# Editing a nanobody against translation initiation factor IF-3

The target was translation initiation factor IF-3 from Bacteria candidate phyla.

Target sequence: MAVNEEIKAKKVRLIDAQGKQMGIFTREKALEIAQNEGLDLVEVAPQANPPVCRILDYGKFKYQLEKKRKKTRKKHASNTLKEIRLSYQIGDHDLQIKVRKVQQFLKEGHRVKLSIRFRGRENIYQEEGKHLLEKVVKEVEDIGKAEAAPSVSGRKMEQYLIPK

Starting nanobody, numbered sequentially along the chain: QVQLQESGGGLVQAGGSLRLSCTYSGQDDVVFLLGWFRQAPGKERETVATIFEIDDSTQYADAVKGRFTISRDNAKDTVYLEMNSLKPEDTAVYYCASTYLDRRGRQLQNWGQGTQVTVSS

Folding the sequences together gives this model.
């Protein structure tokens, strides 16, 4: 990243420390303005014509970009699959807690897997498991949608939701 | 490497409006400036508008100031250009571009493929 004396362009479009567009300046005048404020001149858009330069604290700017990198990595990791497990016999109170979590994950951009595991006699209630999943899908339909109908594999019923 | 894809171009009558969209992606890349650029036939590519991702500060070319608005939606990794009061002189291919840091901290730039905007008189 070209900073201060590293900037080669003869003229620059200048943005002040508060983000206000100041217009087009010679490189030398832009450097003078930055120096008078005790800040750095940074070339933030070398591809522009004239290049866009901003007056800022370069050390603070680098720190802010590294914080954003960490946040971006968490965002992409959080656009991953989240699993919400449901009991076939879940009570209404506990179901609403799960629905709120599904809503939160969908609002955050996650794909959500709803799963019901049947054990022993529970696997004969697959139709009731479907009704439970349908209820959850309906309660979040304003912010999410099912990718497909529920699937059954062995003693497990699953359905995937994606954000709208 | 940041990838960019424009959409929303088309044919519109003078005085009309269009909204361009650009989605961008890159898992380990830090985008910090986004912009719209345009190239009319026989002319050099020119800056239309830029937006600074950290504080949403914006810059506009004089020719579009007051008519165009750049904005972004961080949740959707999307930058927009609202174009109002369009003139035949706005006819061009519009490109989305980014300035970003890669995972090694190098400053890089990338461009979309472009979307055609045609303003009829």

All structures and effects described here were predicted, and none was measured.

## 1. Q59R/D102T

Q59R/D102T scored below the starting design, which remained the parent sequence. In CDR2, Gln59 had rested against target Arg13, Ile15 and Gln21, whereas arginine reached only Gln21, perhaps because its positive charge was unwelcome near Arg13. In CDR3, threonine kept the hydrogen bond from residue 102 to target Arg69, a bond made by the backbone. Binder Leu33 and Phe37 also lost packing.

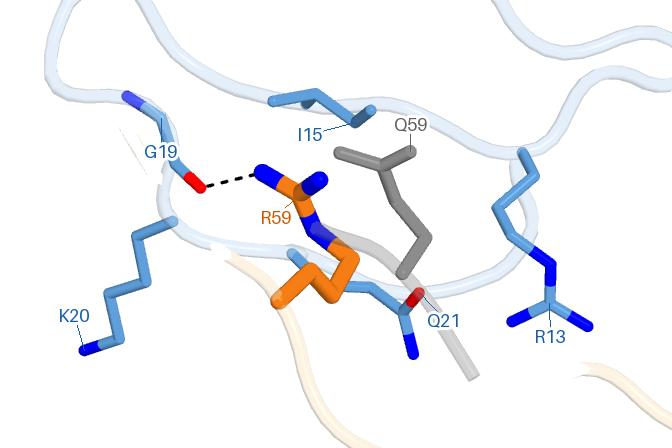
Q59R beside target Arg13, Ile15 and Gln21, with the old side chain in gray, the new one in orange and target residues in blue. Dashes in these pictures mark polar contacts in a single prediction; some don't hold up in repeat predictions, and the text doesn't count them.

## 2. G105N

With G105N, computed binding went up. Gly105 in CDR3 had only grazed target Arg69, but asparagine formed a hydrogen bond to that helical residue. An amide oxygen is a good acceptor for arginine, so the added bond plausibly explained the gain. The edit was carried forward.

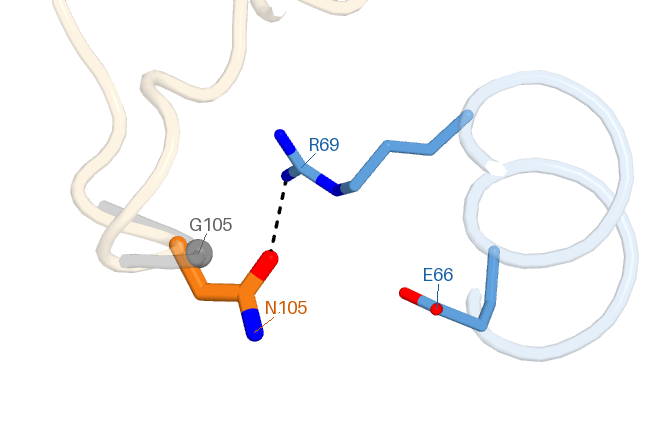
G105N near target Glu66 and Arg69, with the old binder laid onto the new pose.

## 3. L33F/S57V

L33F/S57V was predicted to be harmless but no improvement, and was not kept. In CDR1, Leu33 had touched target Val44 and Ala45, while phenylalanine touched Ala45 and Val52. In CDR2, valine preserved Ser57's contact with target Gly19 but, having no hydroxyl, replaced the hydrogen bond to target Arg54 with packing. Either that bond was dispensable or the new contacts made up for it.

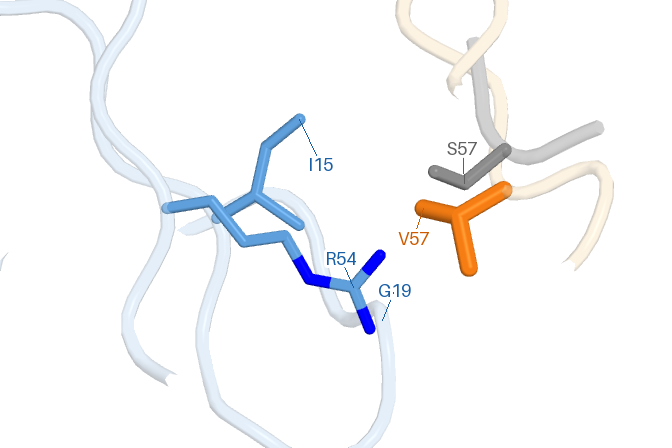
S57V with target Ile15, Gly19 and Arg54.

## 4. E53D/A97T

The E53D/A97T variant outperformed the parent sequence in silico, and both edits were retained. Shortening the acid at CDR2 position 53 preserved its salt bridge with target Lys68. Ala97, at the base of CDR3, had brushed target Gln47, and threonine had no consistent partner in this model.

Elsewhere, binder Phe52 gained packing against target Ile15 and binder Gln59 bonded to the backbone of target Gly19, although framework Arg72 came near the like-charged Lys68. CDR2 may have settled more favorably, but neither edit could be credited alone.

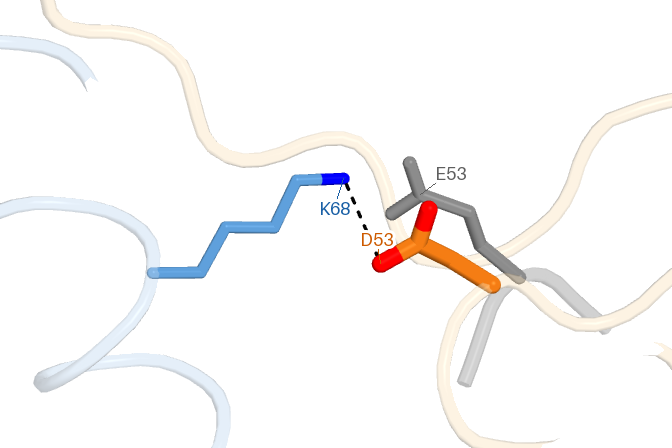
E53D beside target Lys68.

## 5. S57A/Q107M

S57A/Q107M scored far below the parent sequence. Alanine stayed against target Gly19 but gave up the serine's hydrogen bond to target Arg54. In CDR3, methionine retained Gln107's packing with target Met1 and Pro46 but could not reproduce the amide's bonds to the backbone of target Glu43 and Val44. Since variant 3 had tolerated losing the Ser57 hydroxyl, the missing glutamine bonds were the likelier cause.

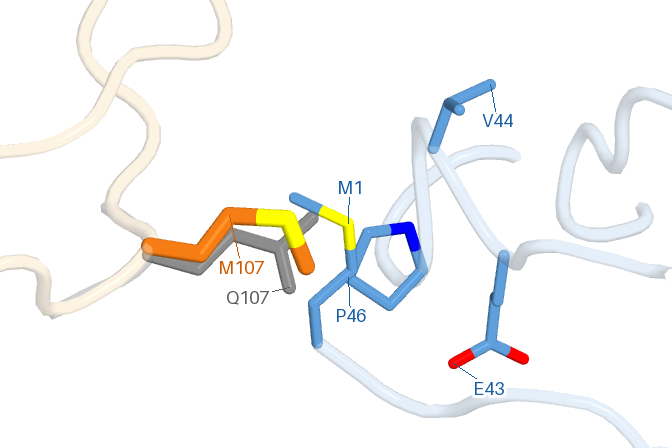
Q107M among target Met1, Glu43, Val44 and Pro46, with the old binder superimposed on the new pose.

## 6. V30Y/L101F

Computed binding fell sharply with V30Y/L101F. Tyrosine in CDR1 lay against target Leu65, Lys68 and Arg69, as Val30 had. Phenylalanine in CDR3 kept Leu101's contacts with target Met1 and Leu65 and added Arg69. However, binder Asp28 lost its backbone bond to Arg69 and its salt bridge with target Arg73. The bulkier rings may have crowded the helix and displaced those polar contacts.

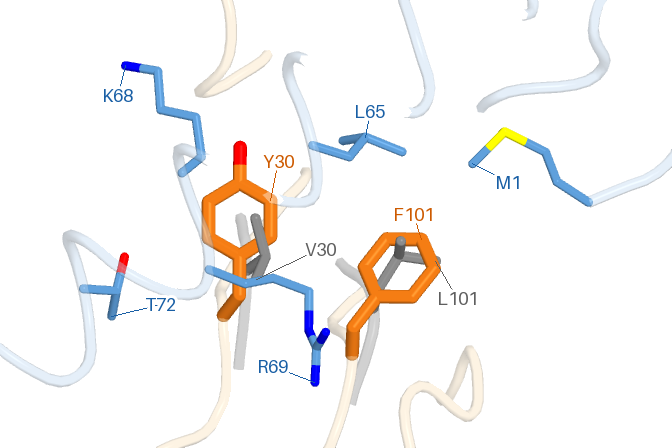
V30Y/L101F with target Met1, Leu65, Lys68 and Arg69.

## 7. S57N/T58P

S57N/T58P was inferior by the score. Asparagine exchanged Ser57's hydrogen bond to target Arg54 for one to the backbone of target Gly19. Thr58 had scarcely reached Gly19, and proline made no lasting contact. Just beyond these edits, binder Gln59 and Tyr60 lost their hold on target Gln21. Proline restricts the backbone and removes its NH, so it may have distorted this stretch of CDR2.

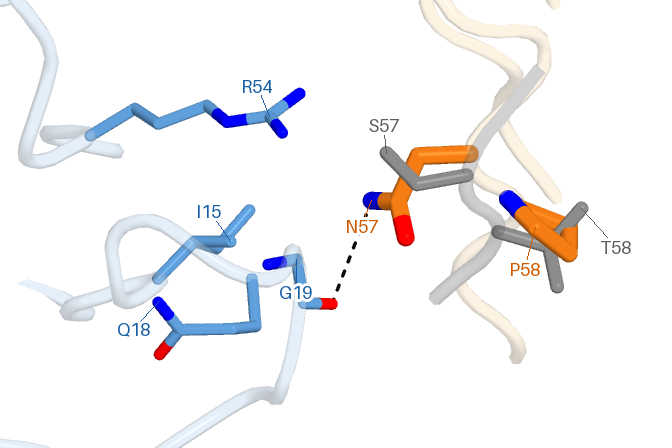
S57N/T58P near target Ile15, Gln18, Gly19 and Arg54.

## 8. D55T/S57L

D55T/S57L was predicted to be very harmful. Asp55 in CDR2 had formed a salt bridge with target Arg54, which neutral threonine hardly reached. Leucine at position 57 spread across target Gln18, Gly19 and Arg54 but offered no hydrogen bond. The arginine thus lost its polar partners on the binder. Variant 3 had kept Asp55 beside a hydrophobic residue 57 without penalty, which suggested that the charge mattered, though leucine's bulk may also have hurt.

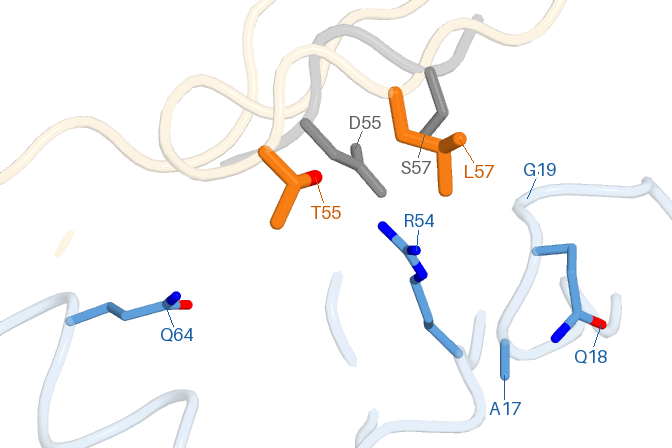
D55T/S57L with target Gln18, Gly19, Arg54 and Gln64.

## 9. G26A/F32G

G26A/F32G, both in CDR1, underperformed severely in silico. The binder could not be placed reliably on the target, so its new contacts were unknown. Gly26 had only skimmed target Thr72, whereas Phe32 had filled a hydrophobic patch formed by target Met1, Val44, Phe61 and Leu65. Removing that ring probably took away a central anchor, although an effect of alanine on the loop could not be excluded.

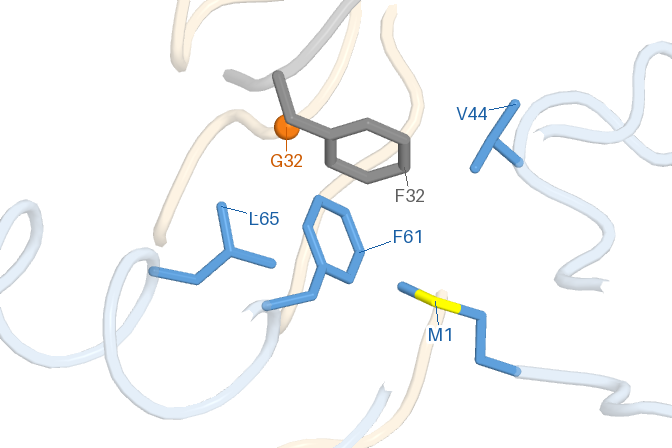
F32G with target Met1, Val44, Phe61 and Leu65.

## 10. V31N/F32W

V31N/F32W scored far below the parent sequence. Val31 had been marginal against target Lys68, and Asn31 made a backbone hydrogen bond to it. Tryptophan touched the same hydrophobic patch as Phe32, while binder Gln107 lost its bond to the backbone of target Val44. The larger indole may have fitted poorly, but the contacts explained little of so large a drop.

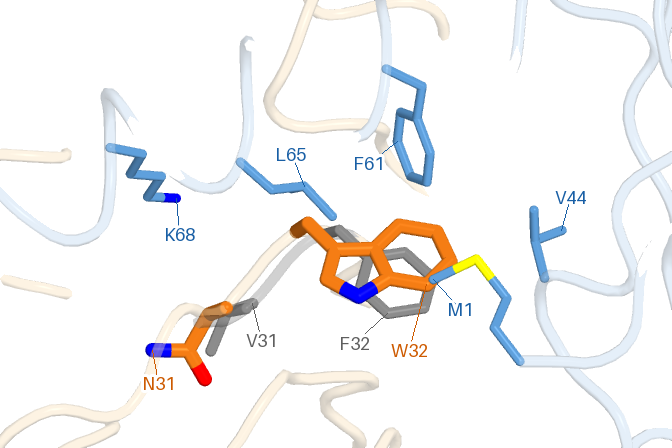
V31N/F32W among target Met1, Val44, Phe61, Leu65 and Lys68.

## 11. R103S/Q109G

R103S/Q109G was superior by the score and became the parent sequence. Neither CDR3 edit added a direct contact: position 103 stayed at the fringe of target Arg69, and glycine gave up most of Gln109's contact with target Gln47.

The gains appeared in CDR1, where Asp28 added a salt bridge with Arg69 and Leu33 regained target Val44 and Ala45, while binder Gln27, Val30 and Leu101 shed some packing. Removing a positive charge near a basic helix, or trimming bulk from CDR3, may have let the binder seat better.

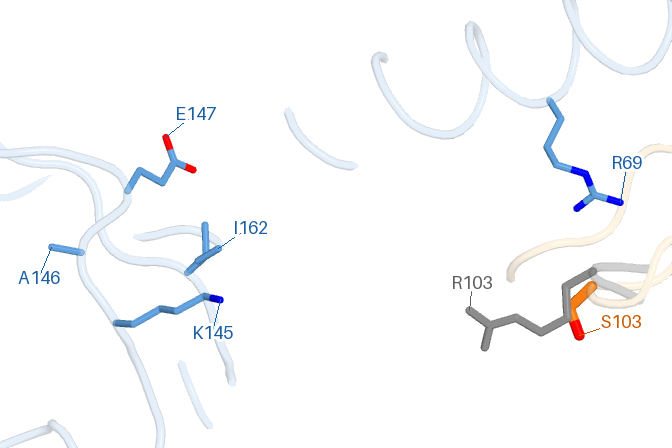
R103S with target Arg69, Lys145, Glu147 and Ile162.

## 12. D28N/N105R

Computed binding went down with D28N/N105R. Asparagine kept Asp28's backbone bond to target Arg69 but, being neutral, lost the salt bridges with target Arg69 and Arg73. Arginine at position 105 paired with target Glu66, yet it replaced Asn105's hydrogen bond to Arg69 with a nearby like charge. Both edits made the binder more positive opposite a largely basic helix, which probably outweighed the new pairing.

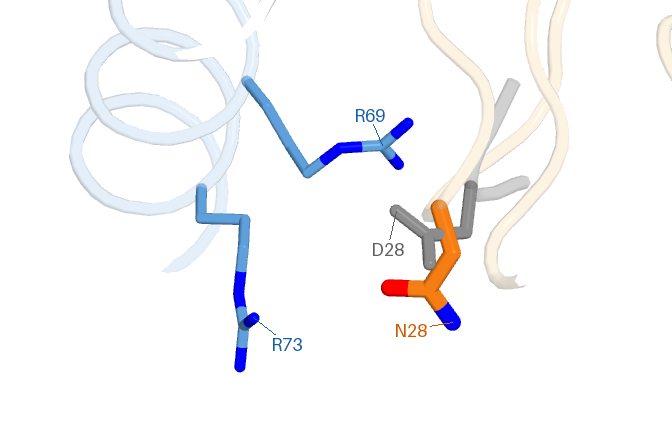
D28N opposite target Arg69 and Arg73.

## 13. D55E/T58I

The D55E/T58I variant underperformed in silico. Glutamate preserved the salt bridge with target Arg54, and isoleucine lost Thr58's faint contact with target Gly19. CDR2 gained some hydrophobic packing, but framework Phe37 left target Gln47, and framework Glu44 and Arg45 lost their hydrogen bonds to target Asn49. The longer acid or the isoleucine may have shifted the binder away from that target loop.

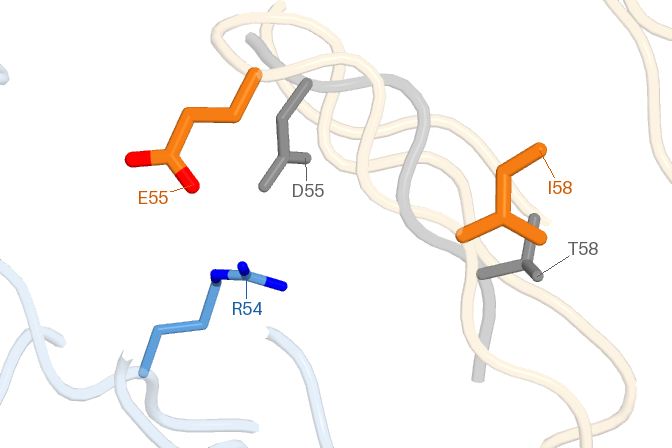
D55E/T58I with target Arg54.

## 14. F52W/L101F

F52W/L101F was far inferior by the score. In CDR2, tryptophan kept Phe52's contacts with target Val44 and Arg54 but lost target Ile15. Phenylalanine at position 101 added target Met1 to the leucine's contact with target Leu65. Meanwhile, binder Asp28 lost its salt bridges with target Arg69 and Arg73. Asp28 had also suffered in variant 6, casting suspicion on the shared L101F, though that edit was never tested alone.

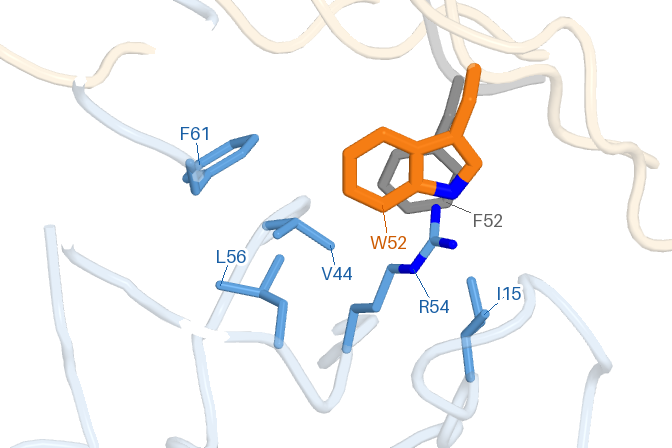
F52W among target Ile15, Val44, Arg54, Leu56 and Phe61.

## 15. D28E

D28E left computed binding essentially unchanged and was not adopted. Glutamate retained the backbone bond to target Arg69 and the salt bridge with target Arg73, losing the bridge with Arg69. Taken with variant 12, this suggested that a negative charge within reach of Arg73 mattered more than the exact length of the side chain.

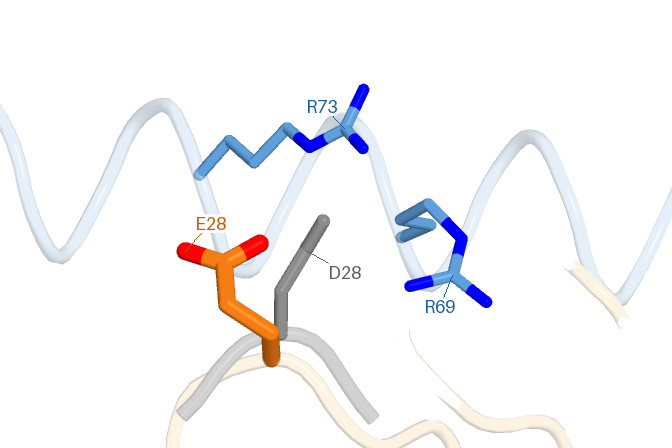
D28E opposite target Arg69 and Arg73.

## 16. L33I/F52L

L33I/F52L was predicted to be strongly harmful. Isoleucine met target Val44 and Ala45 just as Leu33 had. Leucine at position 52, however, kept only target Arg54 and lost the ring's contacts with target Ile15 and Val44. Hydrogen bonds from binder Glu44, Gln59 and Thr97 also disappeared. With variant 14, this suggested that phenylalanine had the size and flat shape to span these target strands, although both variants carried a second edit.

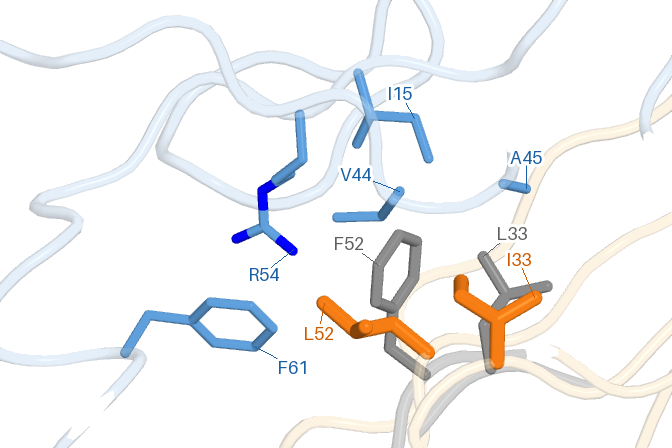
L33I/F52L with target Ile15, Val44, Ala45 and Arg54.

## 17. N110Y

N110Y scored far below the parent sequence. At this CDR3 position, asparagine and tyrosine alike made only glancing contact with target Gln47, so direct contacts did not explain the result. Framework Phe37 lost its packing against Gln47, and framework Glu44 and Arg45 lost their bonds to target Asn49, as in variant 13. The ring may have altered how CDR3 and the neighboring framework sat against this loop.

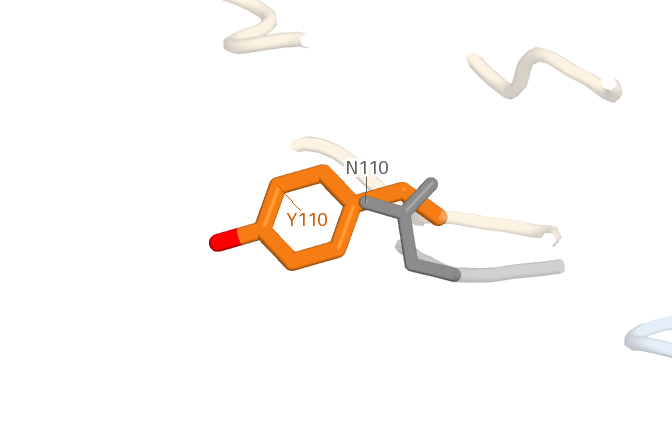
N110Y, with no target residue close enough to be drawn.

## The best design and what the predictions favored

The best design was variant 11, which carried G105N/E53D/A97T/R103S/Q109G. It scored far above the starting nanobody, and its interface was predicted with confidence.

Final sequence: QVQLQESGGGLVQAGGSLRLSCTYSGQDDVVFLLGWFRQAPGKERETVATIFDIDDSTQYADAVKGRFTISRDNAKDTVYLEMNSLKPEDTAVYYCTSTYLDSRNRQLGNWGQGTQVTVSS

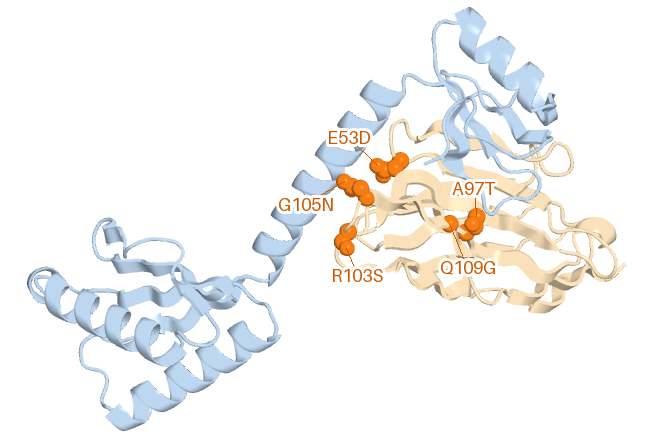
The whole final complex, with the target in pale blue, the binder in pale orange and side chains that differ from the start as orange spheres.

The predictions favored a closely fitted hydrophobic center. Binder Phe32 covered target Met1, Val44, Phe61 and Leu65, and binder Phe52 spanned target Ile15, Val44 and Arg54. The binder's aliphatic Val30, Leu33, Ile54 and Leu101 completed the packing.

Around that center, the target's basic residues were best met by acids and hydrogen-bond acceptors. These were binder Asp or Glu at position 28 for target Arg73, binder Asn105 for target Arg69, binder Asp53 for target Lys68, and binder Asp55 for target Arg54. Exposed target backbone was served by the binder's polar Gln59, Thr99 and Gln107. The target loop from Gln47 to Asn49 was held by binder Thr97, which bonded to Gln47 in the final model, and by framework Phe37, Glu44, Arg45 and Trp111. Small residues at binder positions 103 and 109 were favored as a pair.

The predictions disfavored variants that resized the central phenylalanines, put aromatic rings at binder positions 30, 101 or 110, introduced proline at 58, removed the amide at 107, or made the binder more positive near the target's arginines. Most of these warnings came from paired edits, so they apply most firmly to the combinations tried.